Nanobody variants against a death-on-curing family toxin

The target is a type II toxin-antitoxin system death-on-curing family toxin from the Terrabacteria group.

Target sequence: MIYLSKDQILLLHDKLIERYGGSYGVRDDGLLDSAVNAPFQSFDGNDFFPTVTDKAVRLCIGLVRNHPFIDGNKRIGALALLTTLDLNKYHFRISNAELSSVILDLAAGKINDEYLLQWVMDRID

Starting nanobody, numbered sequentially along the chain: EVQLVESGGGLVQTGDSLRLSCAASGSLASNYLMAWFRQAPGKQRELVARVWSLGLIYYADFAKVRFTISRDTAKQTVYLQMSSLRPEDTAVYYCAVPQEDTAYWGQGTQVTVSS

Predicted structure:
């Protein structure tokens, strides 16, 4: 299983700002650490979130909700989800519009963690 | 702070069933999950099953057929129904809740399956 490191997330975020605009930079490094580590939360070294899908969704939620960057938190959340699934050879059948819509609903509090996880699980092969 | 109390363990024979319970006291986040872990003698803890507050379930491969997790939201209680028990199911079973940056867990309940 292949997961994004903090340094890889920082690199991807820099590229998103370069491509789509906005301000570079981390707003809160502690909240970034929290988002990156949340997928690996465990009971005595044994994961609550054992699957790739669990971890990818948990990372996305953390980046969107913790707001660790000055700009682009929704975009890096979406990209981190797609990238983690792709790195692990999952086929995610969605349009960019569908993904953008569900991420906006997450950010607005219209859907919760469990809903997003189920939504993703229903759309992978 | 959350406190968890497991019950329902015991000594049983191969093929028997047991129902474990875990009751949580204290405040849980609205979108919480509760999990069962187990630790056999000389082995690391392993996830058995997990259920979210709205009912989304995950089972470890070894548990999918023989174990059923369920919950009673009003009582903040999770159950593990274990059937067709085998000696390799002998372990201390722990209930756990991840909340924020920590995990809360109980003292565990011993399940012993004799051949």
């Amino acid at each position: 299983m292949i997961y994004l490191s903090k340094d890889q997330i920082l690199l991807l975020h820099d590229k998103l700002i370069e491509r789509y605009g906005g301000s570079y930079g981390v707003r809160d490094d502690g909240l970034l650490d929290s988002a990156v580590n949340a997928p690996f939360q465990s009971f005595d070294g044994n994961d609550f979130f054992p699957t790739v899908t669990d971890k990818a969704v948990r990372l996305c939620i953390g980046l969107v909700r913790n707001h660790p960057f000055i700009d682009g938190n929704k975009r890096i959340g979406a990209l981190a989800l797609l990238t983690t699934l792709d790195l692990n050879k999952y086929h995610f059948r969605i349009s960019n519009a569908e993904l953008s819509s569900v991420i906006l609903d997450l950010a607005a509090g219209k859907i919760n963690d469990e809903y997003l996880l189920q939504w993703v699980m229903d759309r992978i092969d | 702070e959350v406190q968890l109390v497991e019950s329902g363990g015991g000594l049983v024979q191969t093929g028997d069933s047991l129902r474990l319970s875990c009751a949580a006291s204290g405040s849980l986040a609205s979108n919480y999950l509760m999990a069962w872990f187990r630790q056999a003698p000389g082995k690391q803890r392993e996830l058995v099953a997990r259920v979210w507050s709205l009912g989304l379930i995950y089972y470890a491969d070894f548990a999918k057929v023989r174990f059923t997790i369920s919950r009673d939201t009003a009582k903040q209680t999770v159950y593990l129904q274990m059937s067709s028990l085998r000696p390799e199911d002998t372990a201390v079973y722990y209930c756990a809740v991840p909340q924020e940056d920590t995990a809360y867990w109980g003292q565990g309940t011993q399940v012993t399956v004799s051949s």

All structures and binding effects here are predicted by computation, and none is measured in an experiment.

The first variant changes the binder from L to F at position 33 in CDR1 and from Y to L at position 58 in CDR2. L33 rests against target F49, and Y58 against target P50 and T51. The modelled interface deteriorates, so the starting sequence remains the working design. Binder F33 reaches target F48 as well as F49, but L58 loses T51, and binder F37 and R45 slip off target F43. The reduced packing may outweigh the added aromatic contact, though the substitutions cannot be judged separately.

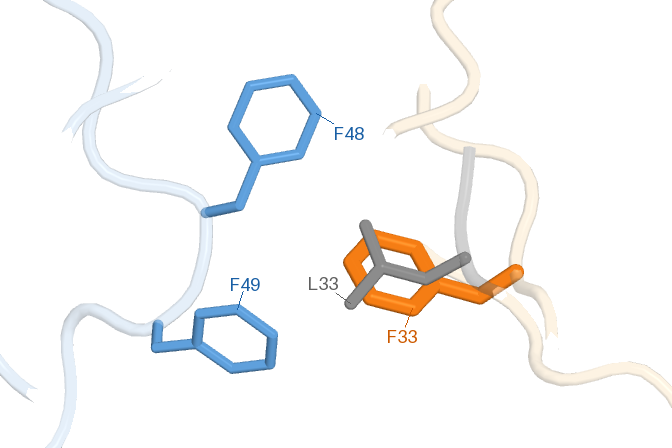
L to F at position 33 beside target F48 and F49, with the old side chain gray, the new one orange and target residues blue. These views use one predicted model apiece and draw its polar contacts as dashes; only those that persist from model to model count as bonds in the text.

A single CDR2 substitution, W to H at position 52, replaces a ring that lies against target F49, D113 and E114. The modelled interface deteriorates sharply, and the variant is dropped. No reliable binding pose emerges. Histidine is smaller and more polar, and probably cannot cover the surface that tryptophan spans.

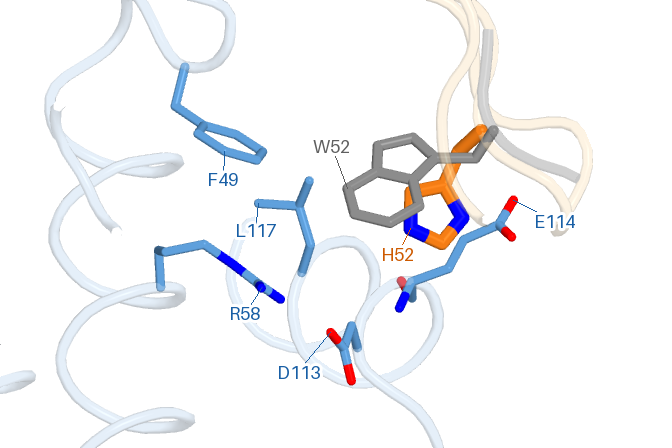
W to H at position 52, overlaid on the working design's pose near target F49, D113 and E114.

Also in CDR2, L to N at position 54 alters a residue that leans on target E114 and forms a backbone hydrogen bond with it. Deterioration of the modelled interface is severe, and L54 stays. The binder cannot be placed with confidence. Asparagine has the same backbone groups, so the cause may be its short, polar side chain packing poorly.

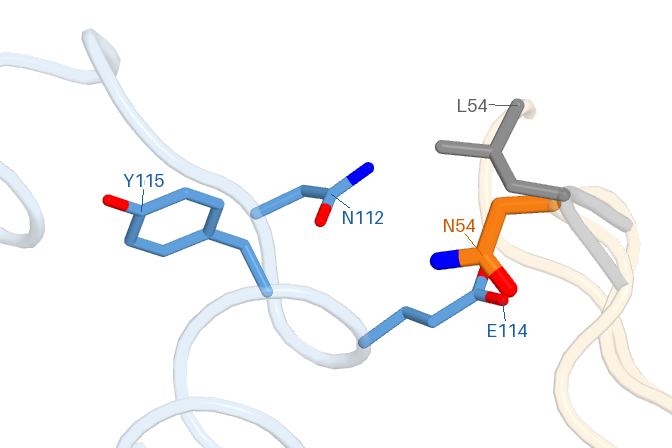
L to N at position 54, overlaid on the working design's pose near target N112, E114 and Y115.

The next substitution is R to S at position 50 in CDR2. The arginine forms a salt bridge with target D54 and a hydrogen bond to the backbone of target F48. The modelled interface improves greatly, and this becomes the working design. S50 has no stable contact with the target. Elsewhere, binder L56 reaches target M121, P98 meets target F43, and W105 hydrogen bonds to target D44, while binder F37 and R45 lose packing around F43. A smaller residue may let the binder settle differently, but the contacts do not clearly explain so large a gain.

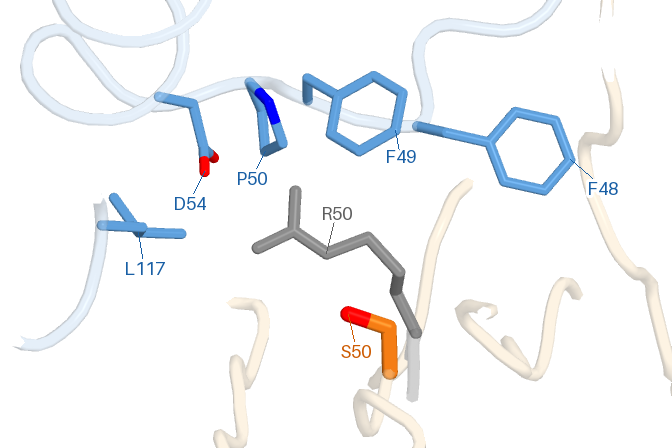
R to S at position 50, with target F48, F49, P50 and D54.

One variant combines L to Q at position 33 with L to F at position 54. Binder L33 now touches both target F48 and F49, and L54 lies against target E114. The result is a far poorer modelled interface, and both leucines stay. The prediction settles on no dependable pose. A polar amide against the phenylalanines or a rigid ring beside E114 could each be responsible.

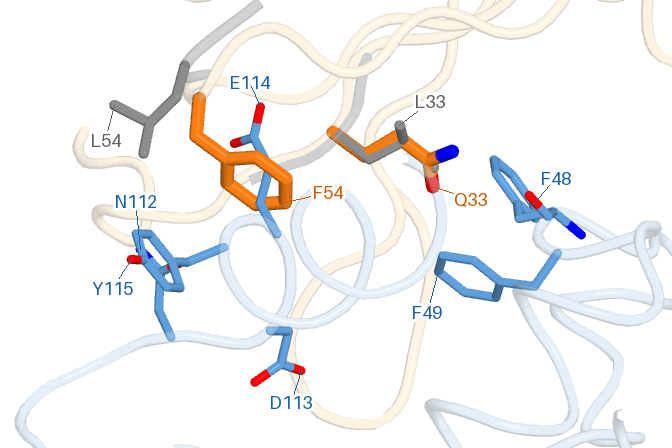
L to Q at position 33 and L to F at position 54, overlaid on the working design's pose near target F48, F49 and E114.

L to R at position 54 comes with P to L at position 98 in CDR3. Binder L54 contacts target E114, while P98 sits against target F43 and F48. The modelled interface improves, and both substitutions enter the working design. R54 keeps the packing and backbone hydrogen bond with E114, and L98 extends to target F49 as well. Leucine plausibly fills the aromatic patch more fully, and arginine may suit its acidic neighbor, although no salt bridge appears. Neither can take the credit alone.

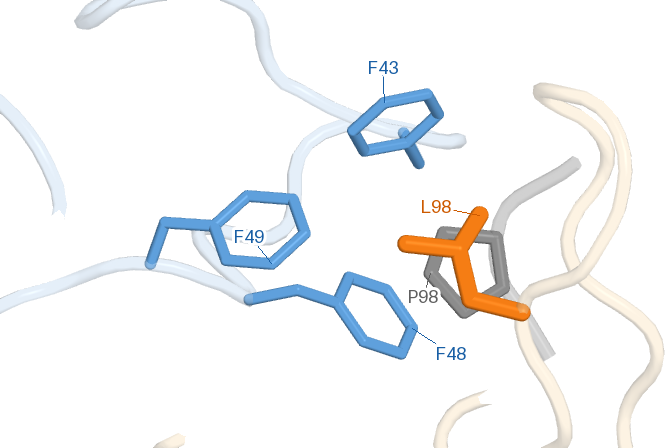
P to L at position 98, with target F43, F48 and F49.

N to D at position 31 in CDR1 is paired with W to S at position 52. Binder N31 only grazes target N112, D113 and E114, while W52 covers target F49, D113, E114 and now L117. The modelled interface deteriorates badly, and the pair is discarded. No credible pose is found. Serine removes a broad packing surface, and aspartate brings negative charge toward acidic residues, so either could contribute.

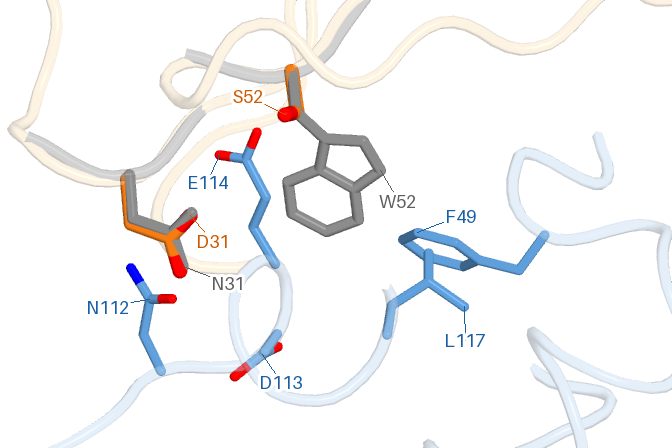
N to D at position 31 and W to S at position 52, overlaid on the working design's pose near target F49, N112, D113 and E114.

A to S at position 29 changes a CDR1 residue with no lasting target contact. The modelled interface is essentially unchanged, and the working design keeps alanine. Serine also stays clear of the target, which probably leaves its hydroxyl with nothing to add.

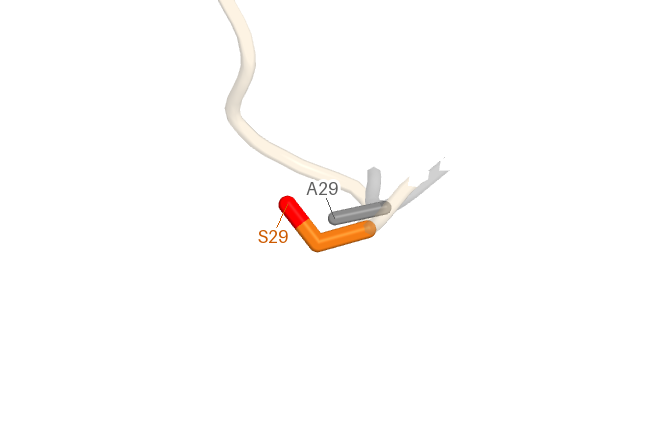
A to S at position 29, with no target residue near enough to draw.

Another variant carries A to G at position 35 in CDR1 and G to N at position 55 in CDR2. Binder A35 touches target F48, and G55 makes a backbone hydrogen bond to target E114. A large deterioration of the modelled interface follows, and neither is kept. The binder's placement becomes uncertain. Losing the methyl group may leave a gap beside F48, or adding a side chain at 55 may disturb the loop around E114.

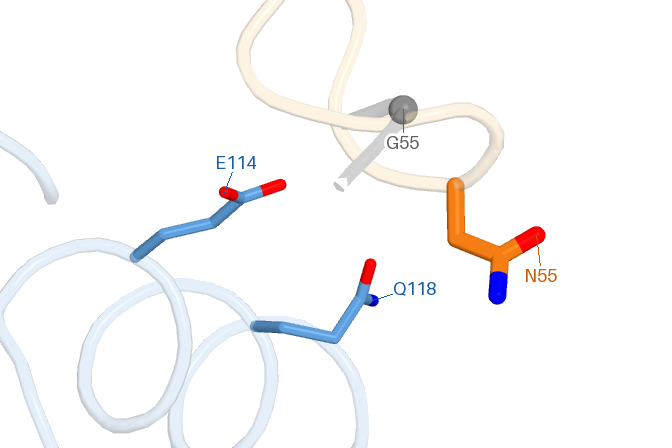
G to N at position 55, overlaid on the working design's pose near target E114 and Q118.

N to W at position 31 accompanies W to I at position 52. Binder N31 brushes the target's N112 to E114 stretch, and W52 spans target F49, D113, E114 and L117. The modelled interface deteriorates steeply, leaving the working design as it is. There is no trustworthy pose. Isoleucine is hydrophobic but lacks the broad, flat ring, which may matter here, though the added bulk at 31 could also interfere.

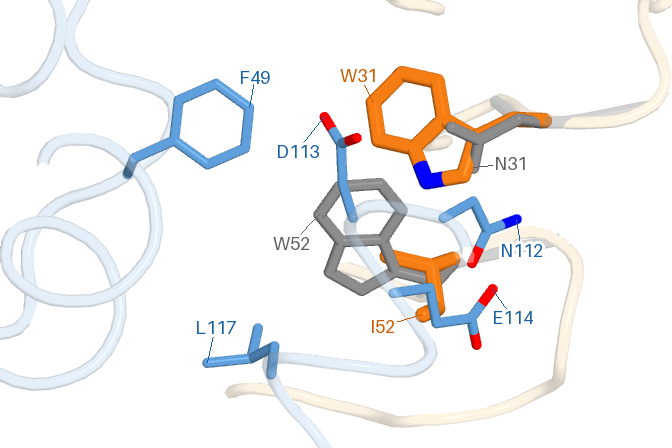
N to W at position 31 and W to I at position 52, overlaid on the working design's pose near target F49, N112, D113 and E114.

In CDR2, S to R at position 53 replaces a residue that hydrogen bonds to target E114. The modelled interface holds about level, and S53 is retained. R53 only skims E114, binder N31 gains a hydrogen bond to target N112, and binder A35 loses target F48. These changes may roughly cancel. A positive charge near a glutamate does not guarantee a salt bridge.

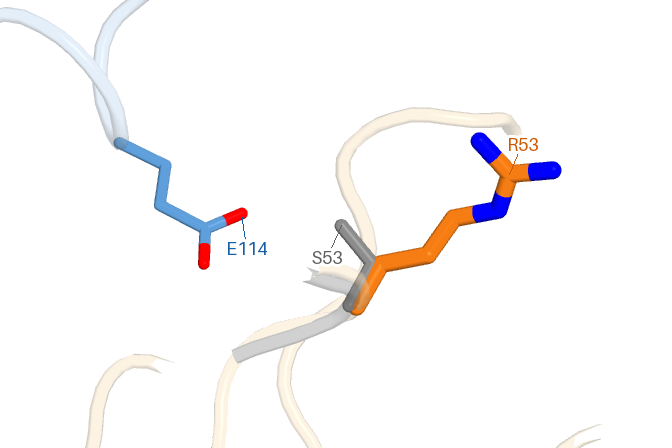
S to R at position 53, with target E114.

L to I at position 33 and L to Y at position 98 both involve the aromatic patch. Binder L33 contacts target F48 and F49, and L98 contacts those and F43. Here the modelled interface deteriorates, so the leucines remain. The new residues keep the same partners. Binder R45 and A103 gain some packing, but L56 loses target Q118 and W105 loses its hydrogen bond to target D44. The altered shapes may shift the binder enough to loosen these outlying contacts.

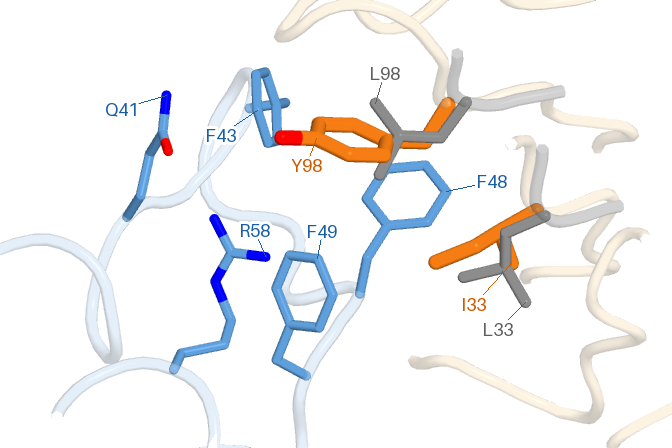
L to I at position 33 and L to Y at position 98, with target F43, F48 and F49.

W to S at position 52 now appears alone, removing the ring that meets target F49, D113, E114 and L117. The modelled interface deteriorates drastically, and W52 stays. Again no reliable pose forms, so this substitution is damaging even without aspartate at 31. Together with the histidine variant, it suggests that the position needs a large packing surface.

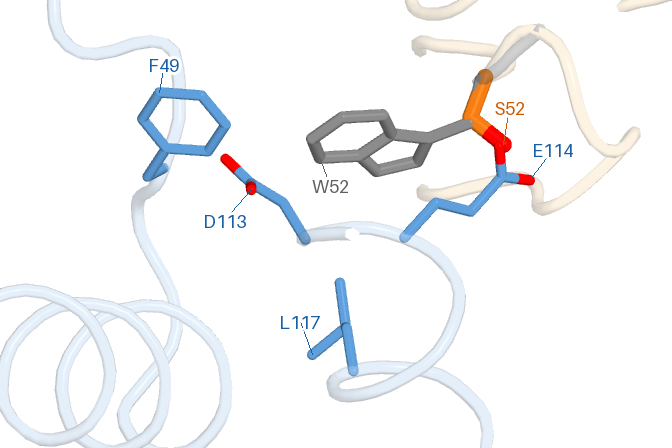
W to S at position 52, overlaid on the working design's pose near target F49, D113, E114 and L117.

In CDR3, D to Y at position 101 is combined with A to I at position 103. Binder D101 has only glancing contact with target F43, and A103 sits against target F48. The modelled interface is much worse, and the variant is set aside. It yields no convincing pose. Both replacements are larger, so crowding against the target or distortion of CDR3 is plausible.

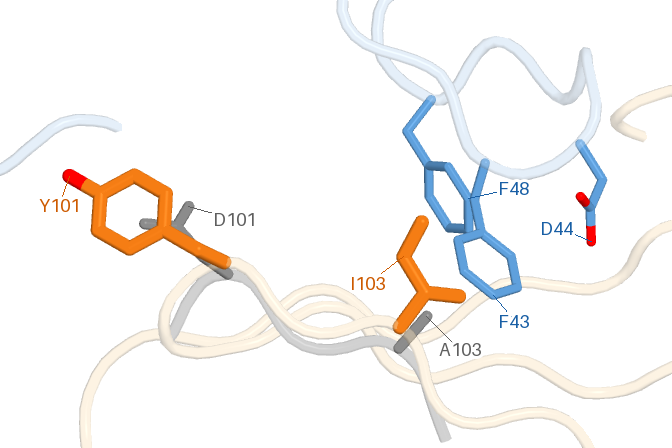
D to Y at position 101 and A to I at position 103, with target F43, D44 and F48.

The next variant has L to I at position 56 and Y to I at position 58, both in CDR2. Binder L56 lies along target E114, L117, Q118 and M121, with a backbone hydrogen bond to E114, and Y58 rests on target P50 and T51. The modelled interface deteriorates heavily, and neither is adopted. I56 keeps only its packing with E114 and Q118, losing the hydrogen bond. I58 leaves P50 and T51 for L117 and M121, and binder A35 loses target F48. This suggests that CDR2 slides out of register, perhaps because isoleucine branches close to the backbone.

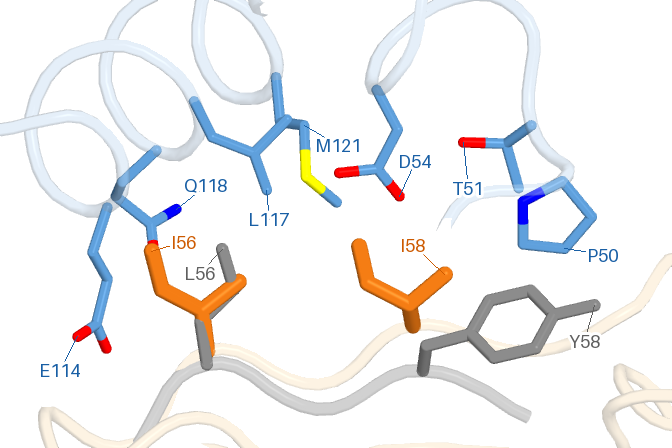
L to I at position 56 and Y to I at position 58, with target P50, T51, E114, L117, Q118 and M121.

Y to N at position 58 is joined by A to E at position 96 in CDR3. Binder Y58 covers target P50 and T51, and A96 touches target F48. The modelled interface suffers a major deterioration, and the working design stands. The pose is left unresolved. Asparagine offers little surface for the proline, and glutamate would press a charge against a phenylalanine, so both are plausible causes.

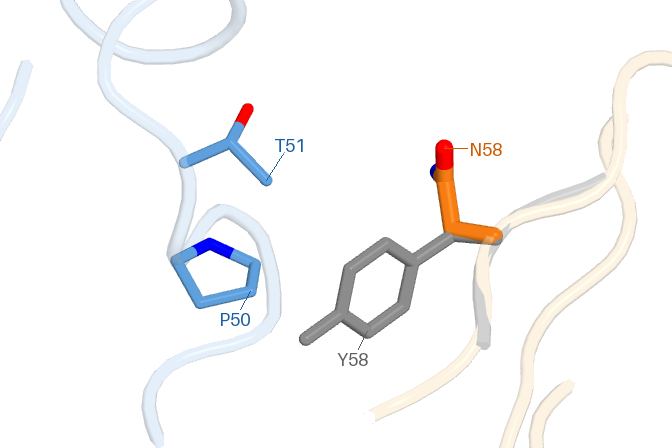
Y to N at position 58, overlaid on the working design's pose near target P50 and T51.

R to Y at position 54 exchanges the residue that lies against target E114 and bonds to it through the backbone. The modelled interface deteriorates greatly, and arginine is kept. No well-defined pose remains. Leucine and arginine both fit here, whereas asparagine and tyrosine do not, which suggests a preference for a fairly long, flexible side chain with an aliphatic portion.

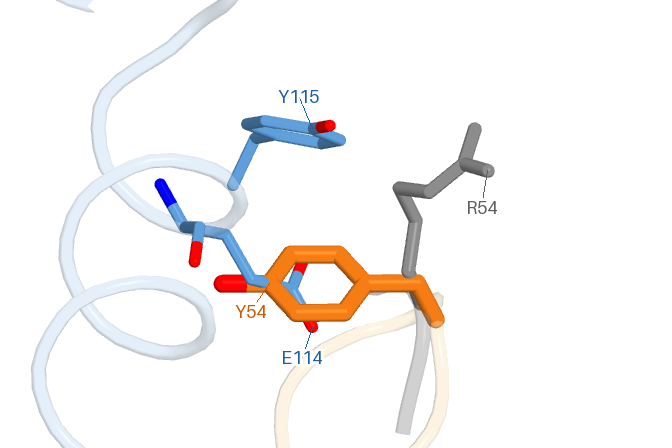
R to Y at position 54, overlaid on the working design's pose near target E114 and Y115.

N to R at position 31 is made together with G to V at position 55. Binder N31 lightly touches target N112, D113 and E114, and G55 supplies a backbone hydrogen bond to E114. The modelled interface falls off sharply, and both are rejected. The binder finds no secure placement. Valine may resist a backbone shape that glycine adopts easily, in keeping with the earlier asparagine variant, but neither variant isolates position 55.

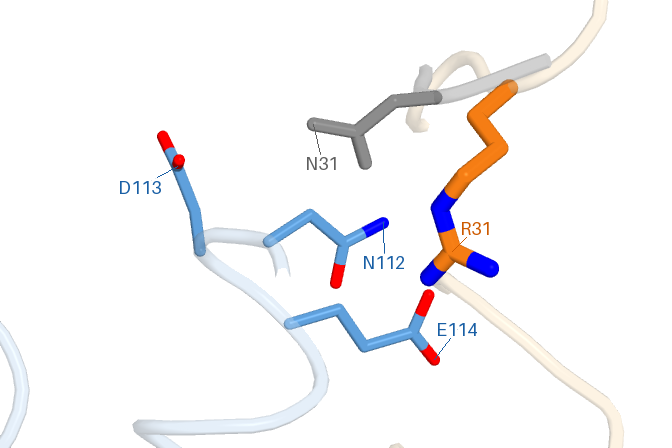
N to R at position 31, overlaid on the working design's pose near target N112, D113 and E114.

Y to H at position 32 in CDR1 is paired with S to R at position 50, which restores the starting residue. Neither binder Y32 nor S50 has a persistent target contact. The modelled interface improves, and the variant becomes the working design. R50 regains its salt bridge with target D54 and hydrogen bond to the backbone of target F48. H32 makes no stable contact, and binder W52 loses target L117. Since removing R50 helped earlier, its value may depend on the surrounding substitutions, or H32 may help indirectly. The contacts do not settle this.

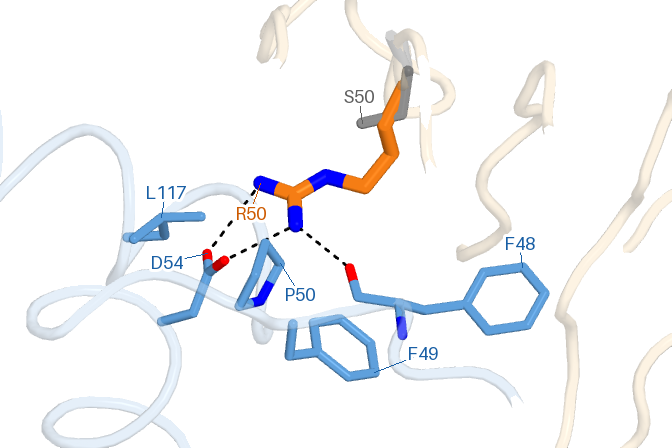
S to R at position 50, with target F48, F49, P50 and D54.

This working design is the best overall, with a confidently predicted interface that is far better than the starting one. It differs from the start by Y to H at position 32, L to R at position 54 and P to L at position 98.

Final sequence: EVQLVESGGGLVQTGDSLRLSCAASGSLASNHLMAWFRQAPGKQRELVARVWSRGLIYYADFAKVRFTISRDTAKQTVYLQMSSLRPEDTAVYYCAVLQEDTAYWGQGTQVTVSS

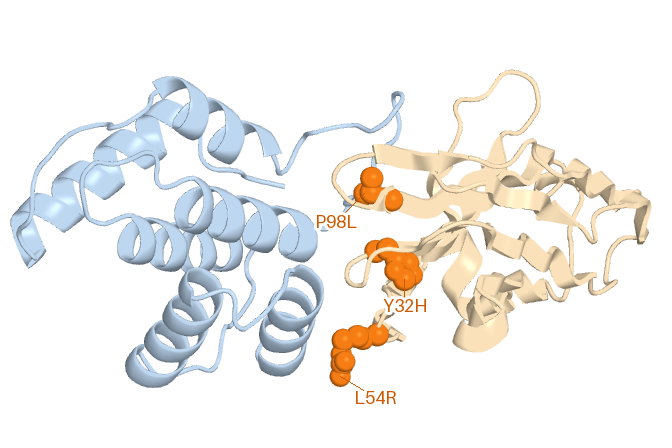
The final complex, with the target pale blue, the binder pale orange and side chains that differ from the start as orange spheres.

The predictions favor a binder that covers the target's F43, F48 and F49 loop with moderately sized nonpolar side chains: leucines at binder positions 33 and 98, with small alanines at 35, 96 and 103. Framework F37 and W105 add aromatic packing on target F48, and binder Y58 covers target P50 and T51. Variants that put polar or bulkier residues around this patch fare worse, although that evidence comes from paired substitutions.

At the target helix carrying E114, the predictions favor tryptophan at binder position 52, arginine or leucine at 54, glycine at 55 and leucine at 56. This arrangement directs backbone hydrogen bonds to E114 and lays L56 along target L117, Q118 and M121. Binder position 53 accepts serine or arginine, and the salt bridge from binder R50 to target D54 is present in the best design but not essential. The clearest things to avoid are a smaller residue at 52 and asparagine or tyrosine at 54. Paired variants also argue against a side chain at 55 or replacing the ring at 58.